# Substitutions in a nanobody against a Mesorhizobium glutaredoxin

Target, a glutaredoxin from an unclassified Mesorhizobium: MRKIEIYGRQGCTPCANAKKFCAEHGFNFVYRDVIEDPQARAEMLARNPKATTVPQIFIGDTLVGGYAELSGRPLNELQQMIGE

Starting nanobody: QVQLVETGGGLVQAGGSLRLSCAASGRTFSKYEIAWFRQAPGTEREFVALIDTDGGALYADSVKGRFVISRDNDKNMAYLQMNSLKSEDTAIYYCGAIDISSSIDFYSSKAYQYWGQGTQVTVSS

Modelled complex:
């Protein structure tokens, strides 16, 4: 079973929306603040070296993208990516 | 493409409050993230607070809990409510605008495309 990882910051409405989306659909997720946690910033950039904005959202090793990409996927597709 | 003007600065005793306003003219104010920076003599501009296009706020640690940033897109205004002011808050305050949403480099004044002329805040002991 793969987890959803959301790299974000405060003052980021799409970051907050990504957390709300996961909570509303019962998806377990880990939220990492890339401003408060330098290790989280380094991990995000190692996983997506081109990132200049947040959120950066992963399911397992797969980069989903930002909030629009997460919320725009069919729920059954997201469930398959998580692995139930 | 947007012009910014700060108002509301002045002299205030420590522990007091001021409200700064950032008035925007030009098109599409609502698409910009708005930040306040401040500059004391002999220093670089330092980040104070940011508000994204939908009202999400972020603050520098030195002002968190004391300052509140807000915006009114219908009036093309952003505000900085400054409470419990300290002598260390003495500076020229600038509002800046950036059209890159949720940047991870928002702390840098170089990321901002437009600036006001500044308003002086002086906090006396």
């Amino acid at each position: 079973m793969r987890k959803i990882e959301i790299y974000g910051r405060q003052g980021c409405t799409p970051c907050a929306n990504a957390k709300k989306f996961c909570a509303e659909h019962g998806f377990n997720f880990v939220y990492r603040d890339v401003i408060e946690d330098p290790q989280a910033r380094a991990e995000m950039l190692a996983r997506n070296p081109k990132a200049t904005t947040v959120p950066q959202i992963f399911i397992g090793d797969t980069l989903v993208g930002g909030y629009a990409e997460l919320s725009g996927r069919p729920l059954n597709e997201l469930q398959q990516m998580i692995g139930e | 493409q947007v012009q910014l003007v700060e108002t509301g600065g002045g002299l205030v005793q420590a522990g007091g409050s001021l409200r700064l306003s950032c008035a925007a003219s030009g098109r599409t104010f609502s698409k910009y993230e708005i930040a306040w920076f401040r500059q004391a003599p002999g220093t670089e501009r330092e980040f104070v607070a940011l508000i994204d296009t939908d009202g999400g706020a972020l603050y520098a640690d030195s002002v968190k809990g004391r300052f509140v940033i807000s915006r009114d897109n219908d009036k093309n205004m952003a505000y900085l409510q400054m409470n419990s002011l300290k002598s260390e808050d003495t500076a020229i305050y600038y509002c800046g605008a950036i059209d890159i949403s949720s940047s991870i480099d928002f702390y840098s004044s170089k990321a901002y495309q437009y600036w006001g002329q500044g308003t002086q805040v002086t906090v006396s002991s």

The site spans the target's R9–P14, V34–E36 and A51–V54 segments, plus helical R41, M44 and L45. At the start, the binder's CDR2 lies along target Q10, G11 and T13, its CDR3 reaches from R9 to V54, and its E33 pairs with R9. Numbering is sequential along each chain, not by an antibody scheme.

Every structure and outcome here is a model's prediction rather than a laboratory measurement. Each candidate modifies the running best, initially the starting nanobody.

## E33Y+A57G+Y107F

E33Y+A57G+Y107F is predicted to be very harmful, leaving no reliable binding pose. Tyrosine cannot reproduce binder E33's salt bridge with target R9, and glycine may loosen the backbone that hydrogen-bonds to target G11. Binder Y107 has no persistent contact to lose.

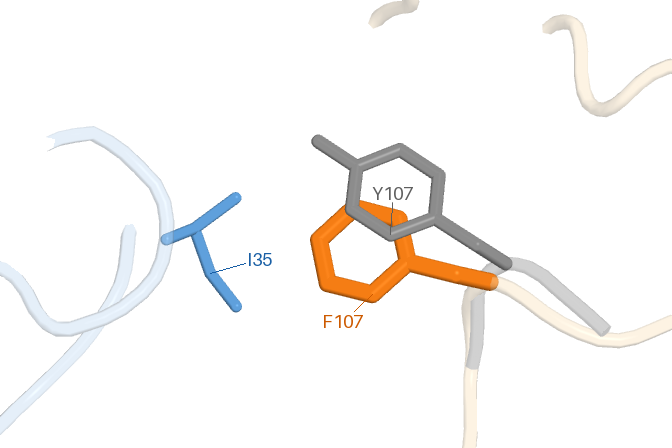
Y107F near target I35, overlaid on the earlier design's pose, with the old side chain gray, the new one orange and target residues blue. Throughout, dashed lines are the polar contacts of just the one model drawn; a bond that most other predictions lack is treated as absent in the text.

## L58T+F106Q

L58T+F106Q is expected to reduce affinity sharply, and the model cannot place it confidently. In the running best, L58 rests against target Q10, and F106 against target R9 and I35. Both replacements are smaller and more polar, probably covering these surfaces poorly.

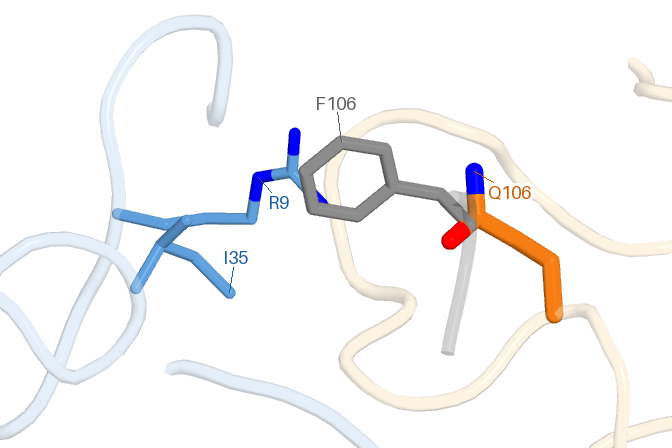
F106Q with target R9 and I35.

## A57T+F106R

A57T+F106R is also predicted to be very harmful, with no dependable pose. Arginine would put positive charge beside target R9 in place of an aromatic ring. Threonine could also disturb the binder's backbone bond to target G11.

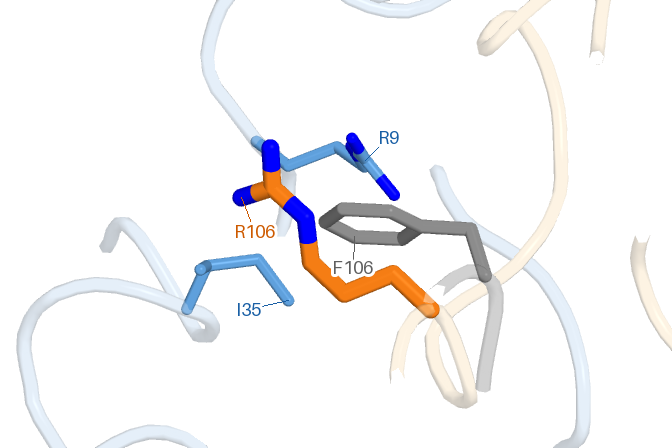
F106R with target R9 and I35.

## L58I+I104L

L58I+I104L is expected to enhance affinity and becomes the running best. Binder I58 still meets target Q10. In CDR3, L104 keeps the packing against target M44, T52 and T53 and the backbone bond to T52, while trading its R41 contacts for V54. Elsewhere, binder D105 loses its salt bridge to target R41, and framework K64 gains one to target E36. Leucine's shape may suit this patch better, but neither substitution is tested alone.

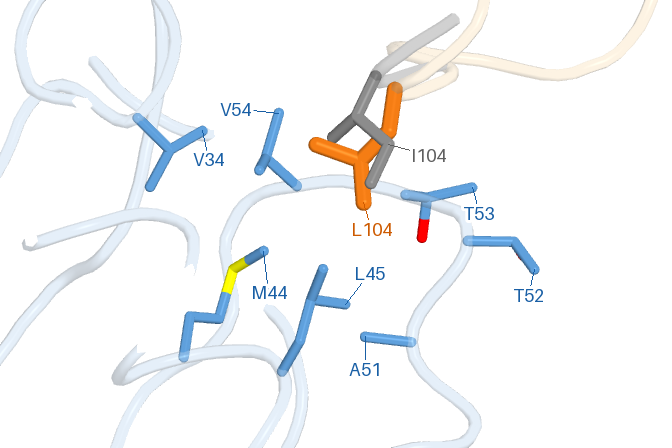
I104L among target V34, M44, L45 and A51–V54.

## L50Y+I58F

L50Y+I58F is predicted to be harmful. Binder L50 only grazes target R9 and G11, whereas tyrosine packs against R9 and hydrogen-bonds to it. F58 adds target I35 to its Q10 contact. However, the binder loses E33's salt bridge to R9 and A57's backbone bond to G11. The rings seem to displace useful interactions, a cost not offset by separating binder D61 from the similarly charged target E36.

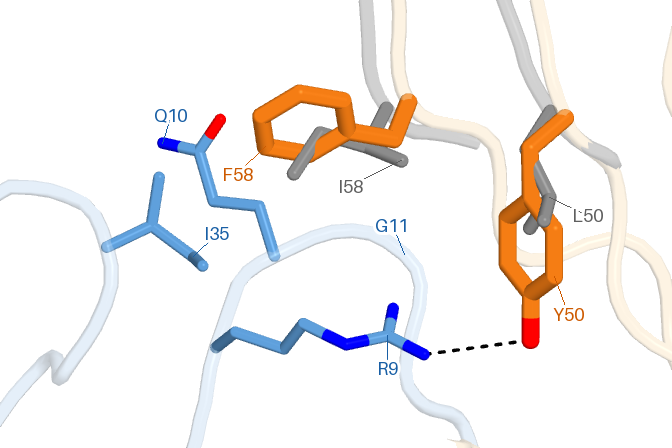
I58F and L50Y with target R9, Q10, G11 and I35.

## S103N+L104V

A large drop in affinity is expected for S103N+L104V, whose pose is uncertain. Valine may be too short to fill binder L104's place by target M44. Asparagine adds bulk where the binder's backbone bonds to target R9.

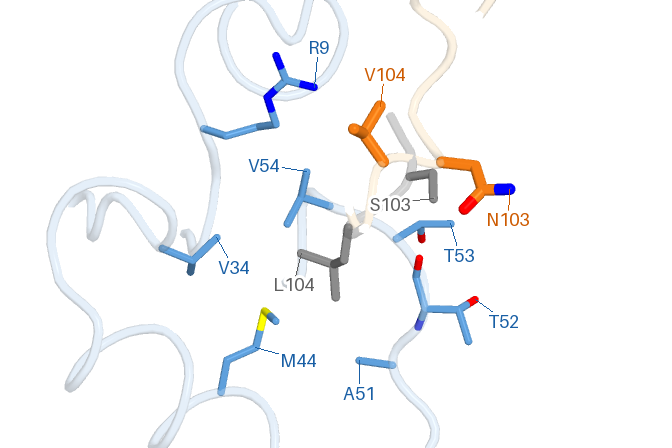
L104V and S103N with target R9, V34, M44 and A51–V54.

## L50G+L104V+Y107R

L50G+L104V+Y107R is predicted to be very harmful, again without a trustworthy pose. Binder L50 and Y107 make only marginal target contacts, though they may support the binder's loops. The recurrence of valine strengthens the suspicion that position 104 needs more reach, without proving it.

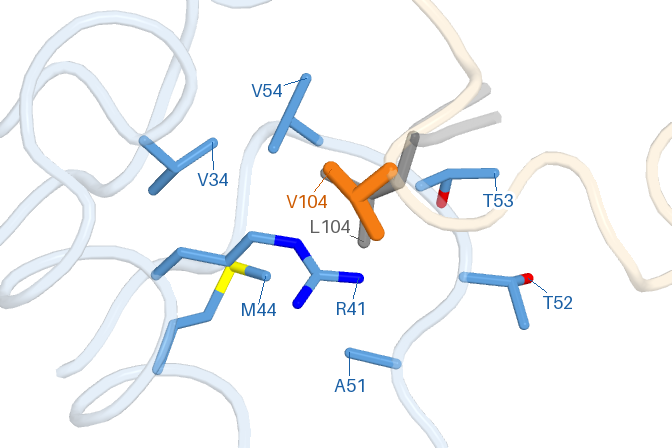
L104V among target V34, R41, M44 and A51–V54.

## S102F+Y107R

S102F+Y107R is expected to reduce affinity greatly. Binder F102 retains serine's contacts with target C12 and V54, including the backbone bond, and adds P14. Binder R107 brushes target I35 and E36 instead of R41, while L104 loses target V54. The ring may be nudging CDR3 out of place, although arginine could also contribute.

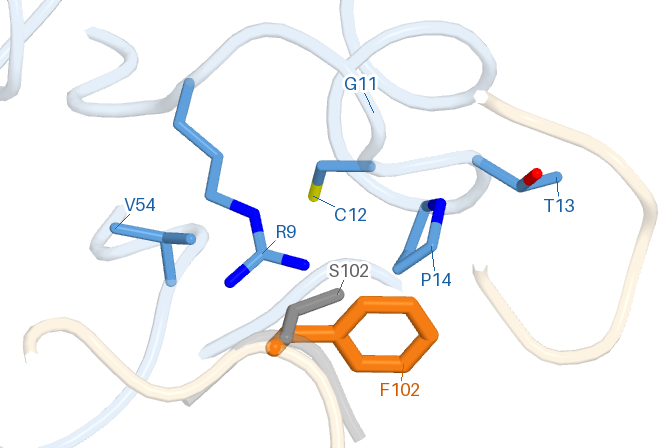
S102F with target R9, G11–P14 and V54.

## D54P+I58L+S102D

D54P+I58L+S102D is predicted to be harmful. Binder P54 still touches target T13, which binder D52 now also packs against, and L58 meets target R9 as well as Q10. Binder D102 keeps serine's contacts, adding target P14 and a salt bridge to R9. These gains do not explain the decline, though partly burying a charge may be costly.

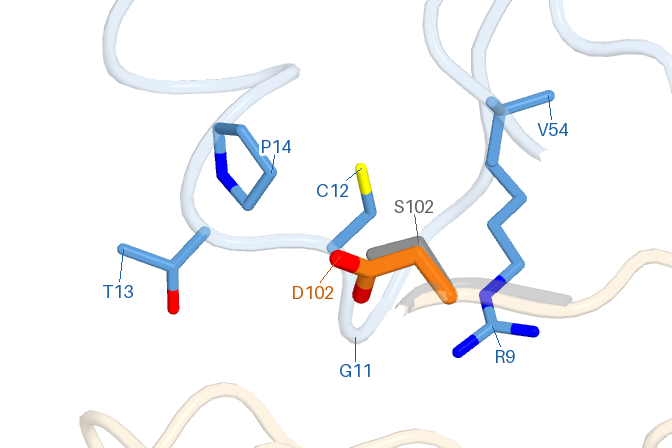
S102D with target R9, G11–P14 and V54.

## S101G+S103D+L104T

S101G+S103D+L104T is expected to reduce affinity severely, and no convincing pose emerges. Threonine puts a short, polar side chain where binder L104 meets target M44. Glycine replaces a serine that only skims target P14 and T53, and aspartate adds charge beside the backbone bond to target R9. Any of these could unsettle CDR3.

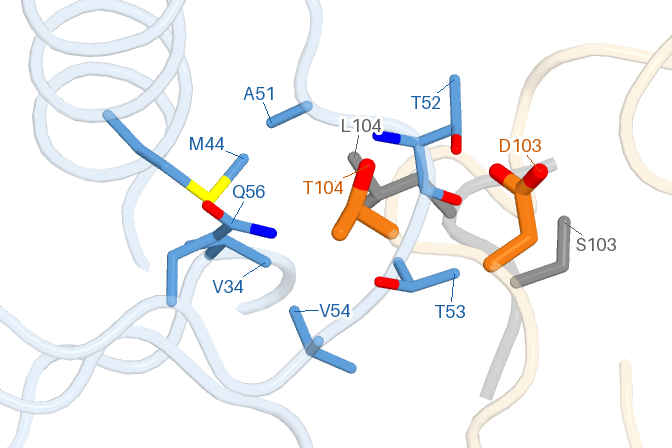
L104T and S103D with target V34, M44, A51–V54 and Q56.

## S102G+S103A

S102G+S103A is predicted to be helpful and is carried forward. Binder G102 gives up packing against target C12 and V54 but keeps the backbone bond to V54. A103 preserves the backbone bond to target R9, and binder D52 gains contact with target G11. Neither bond needs a serine hydroxyl, so smaller residues may let the loop settle more comfortably.

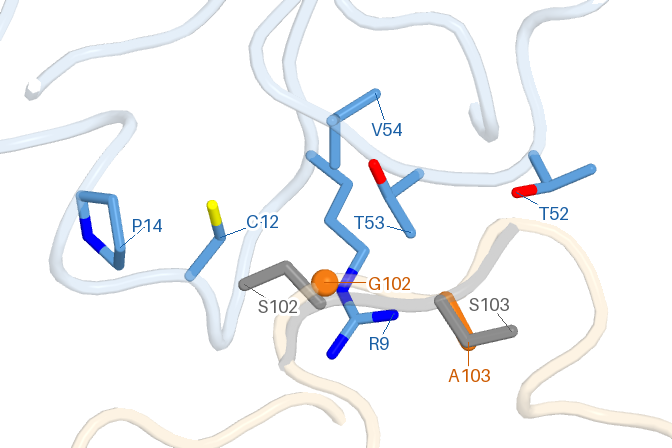
S102G and S103A with target R9, C12, P14 and T52–V54.

## T53W+A57P

For T53W+A57P, the model expects a steep fall in affinity. Binder position 53, previously without a stable contact, now just grazes target T13. P57 only skims target Q10 and G11, losing the backbone bond. Binder D52 gains a bond to target C12's backbone and binder S101 meets target P14, but binder K64 and D61 both lose contact with target E36. This pattern suggests the binder has shifted.

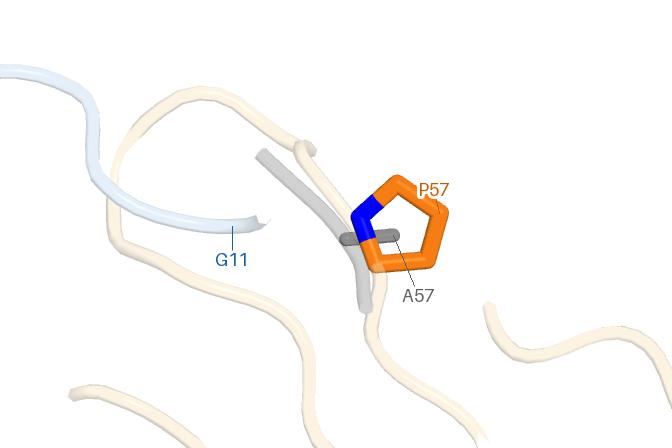
A57P beside target G11.

## D54G+G56A+A57P

D54G+G56A+A57P is expected to enhance affinity, making it the running best. Binder G54 largely gives up packing against target T13, while A56 turns a glancing contact with target G11 into a firm one. Binder D52 gains target C12. Here P57 keeps the backbone bond to G11, which proline can accept through its carbonyl. Proline is therefore compatible with this position, and the previous setback probably reflects tryptophan or that particular pairing.

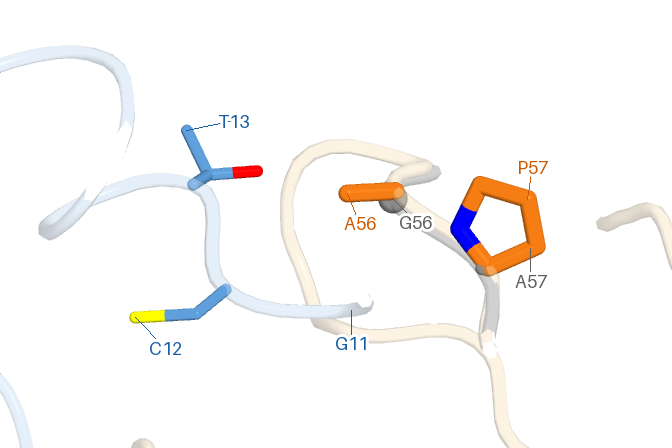
G56A and A57P with target G11, C12 and T13.

## E33W+D52M+L104Y

E33W+D52M+L104Y is predicted to be very harmful, with its placement unresolved. It removes the binder's carboxylates that pair with target R9 and hydrogen-bond to target T13. It also puts a bulky ring in leucine's place near target M44. Any one change might be enough.

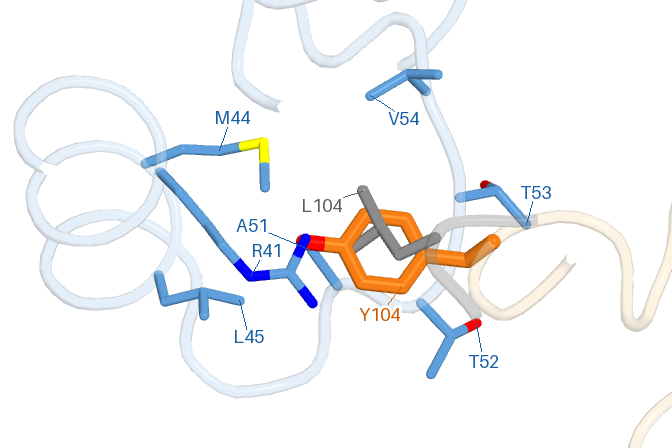
L104Y overlaid on the earlier design's pose, among target R41, M44, L45 and A51–V54.

## P57T+G102F

P57T+G102F is expected to reduce affinity markedly. Both binder positions retain their backbone bonds, to target G11 and V54 respectively. F102 adds packing against target C12, P14 and V54, while C12 exchanges binder D52 for A56. Both candidates with F102 fare badly, suggesting that a ring crowds this spot, though T57 also appears only in poor candidates.

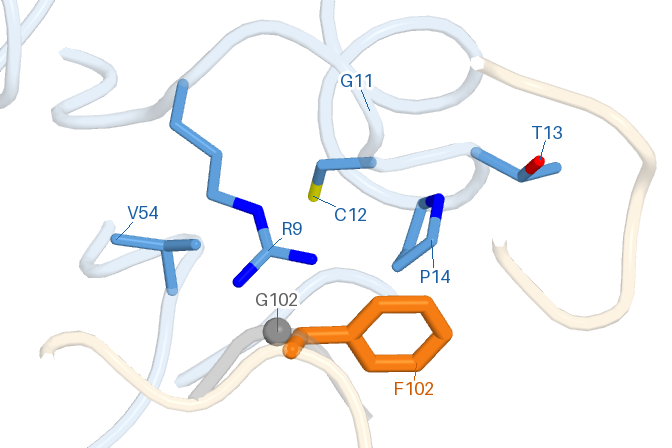
G102F with target R9, G11–P14 and V54.

## G54I+F106L

G54I+F106L is predicted to be harmful. Binder I54 presses against target T13, while binder D52 loses its packing against C12 and T13. L106 still meets target R9 and I35, and binder Y107 gains I35. Isoleucine may displace D52, or leucine may cover less surface than phenylalanine.

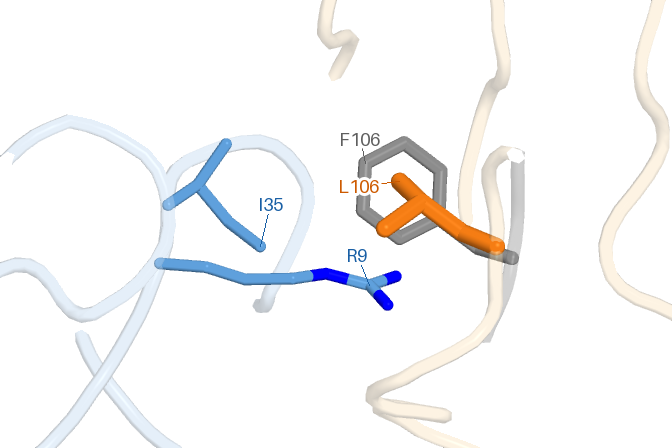
F106L with target R9 and I35.

## The final design

The overall best carries D54G+G56A+A57P+L58I+S102G+S103A+I104L. It is expected to bind far better than the starting nanobody, and its interface is modelled with confidence.

Final sequence: QVQLVETGGGLVQAGGSLRLSCAASGRTFSKYEIAWFRQAPGTEREFVALIDTGGAPIYADSVKGRFVISRDNDKNMAYLQMNSLKSEDTAIYYCGAIDISGALDFYSSKAYQYWGQGTQVTVSS

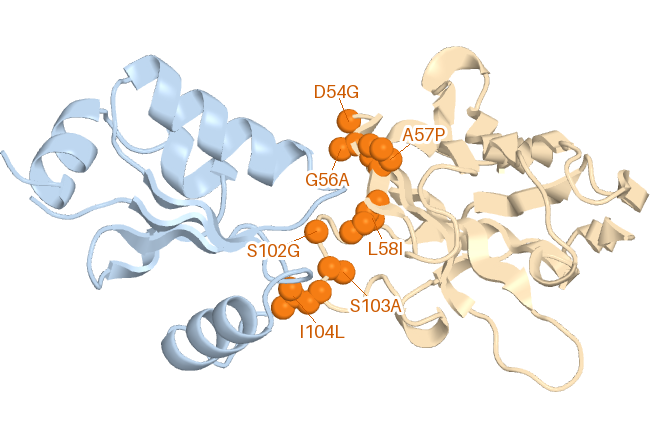
The final complex, with the target pale blue, the binder pale orange and side chains that differ from the start as orange spheres.

## What this target favors

Because the substitutions come in groups, these preferences are inferences. In CDR3, the predictions favor small residues at binder positions 102 and 103, whose backbones bond to target V54 and R9. They favor leucine at 104, against target M44, T52 and T53, and phenylalanine at 106, against target R9 and I35.

Around the target's R9–T13 stretch, they favor binder E33 for the R9 salt bridge and D52 for hydrogen bonds to T13. A compact CDR2 with G54, A56, P57 and I58 preserves the backbone bond to target G11. Framework K64 complements target E36.

The predictions disfavor added bulk at binder positions 50, 53 and 102, short or aromatic side chains at 104, and polar ones at 106. Extra contacts often accompany worse outcomes here, so the favored side chains are those that leave the backbone bonds and the E33 and D52 anchors in place.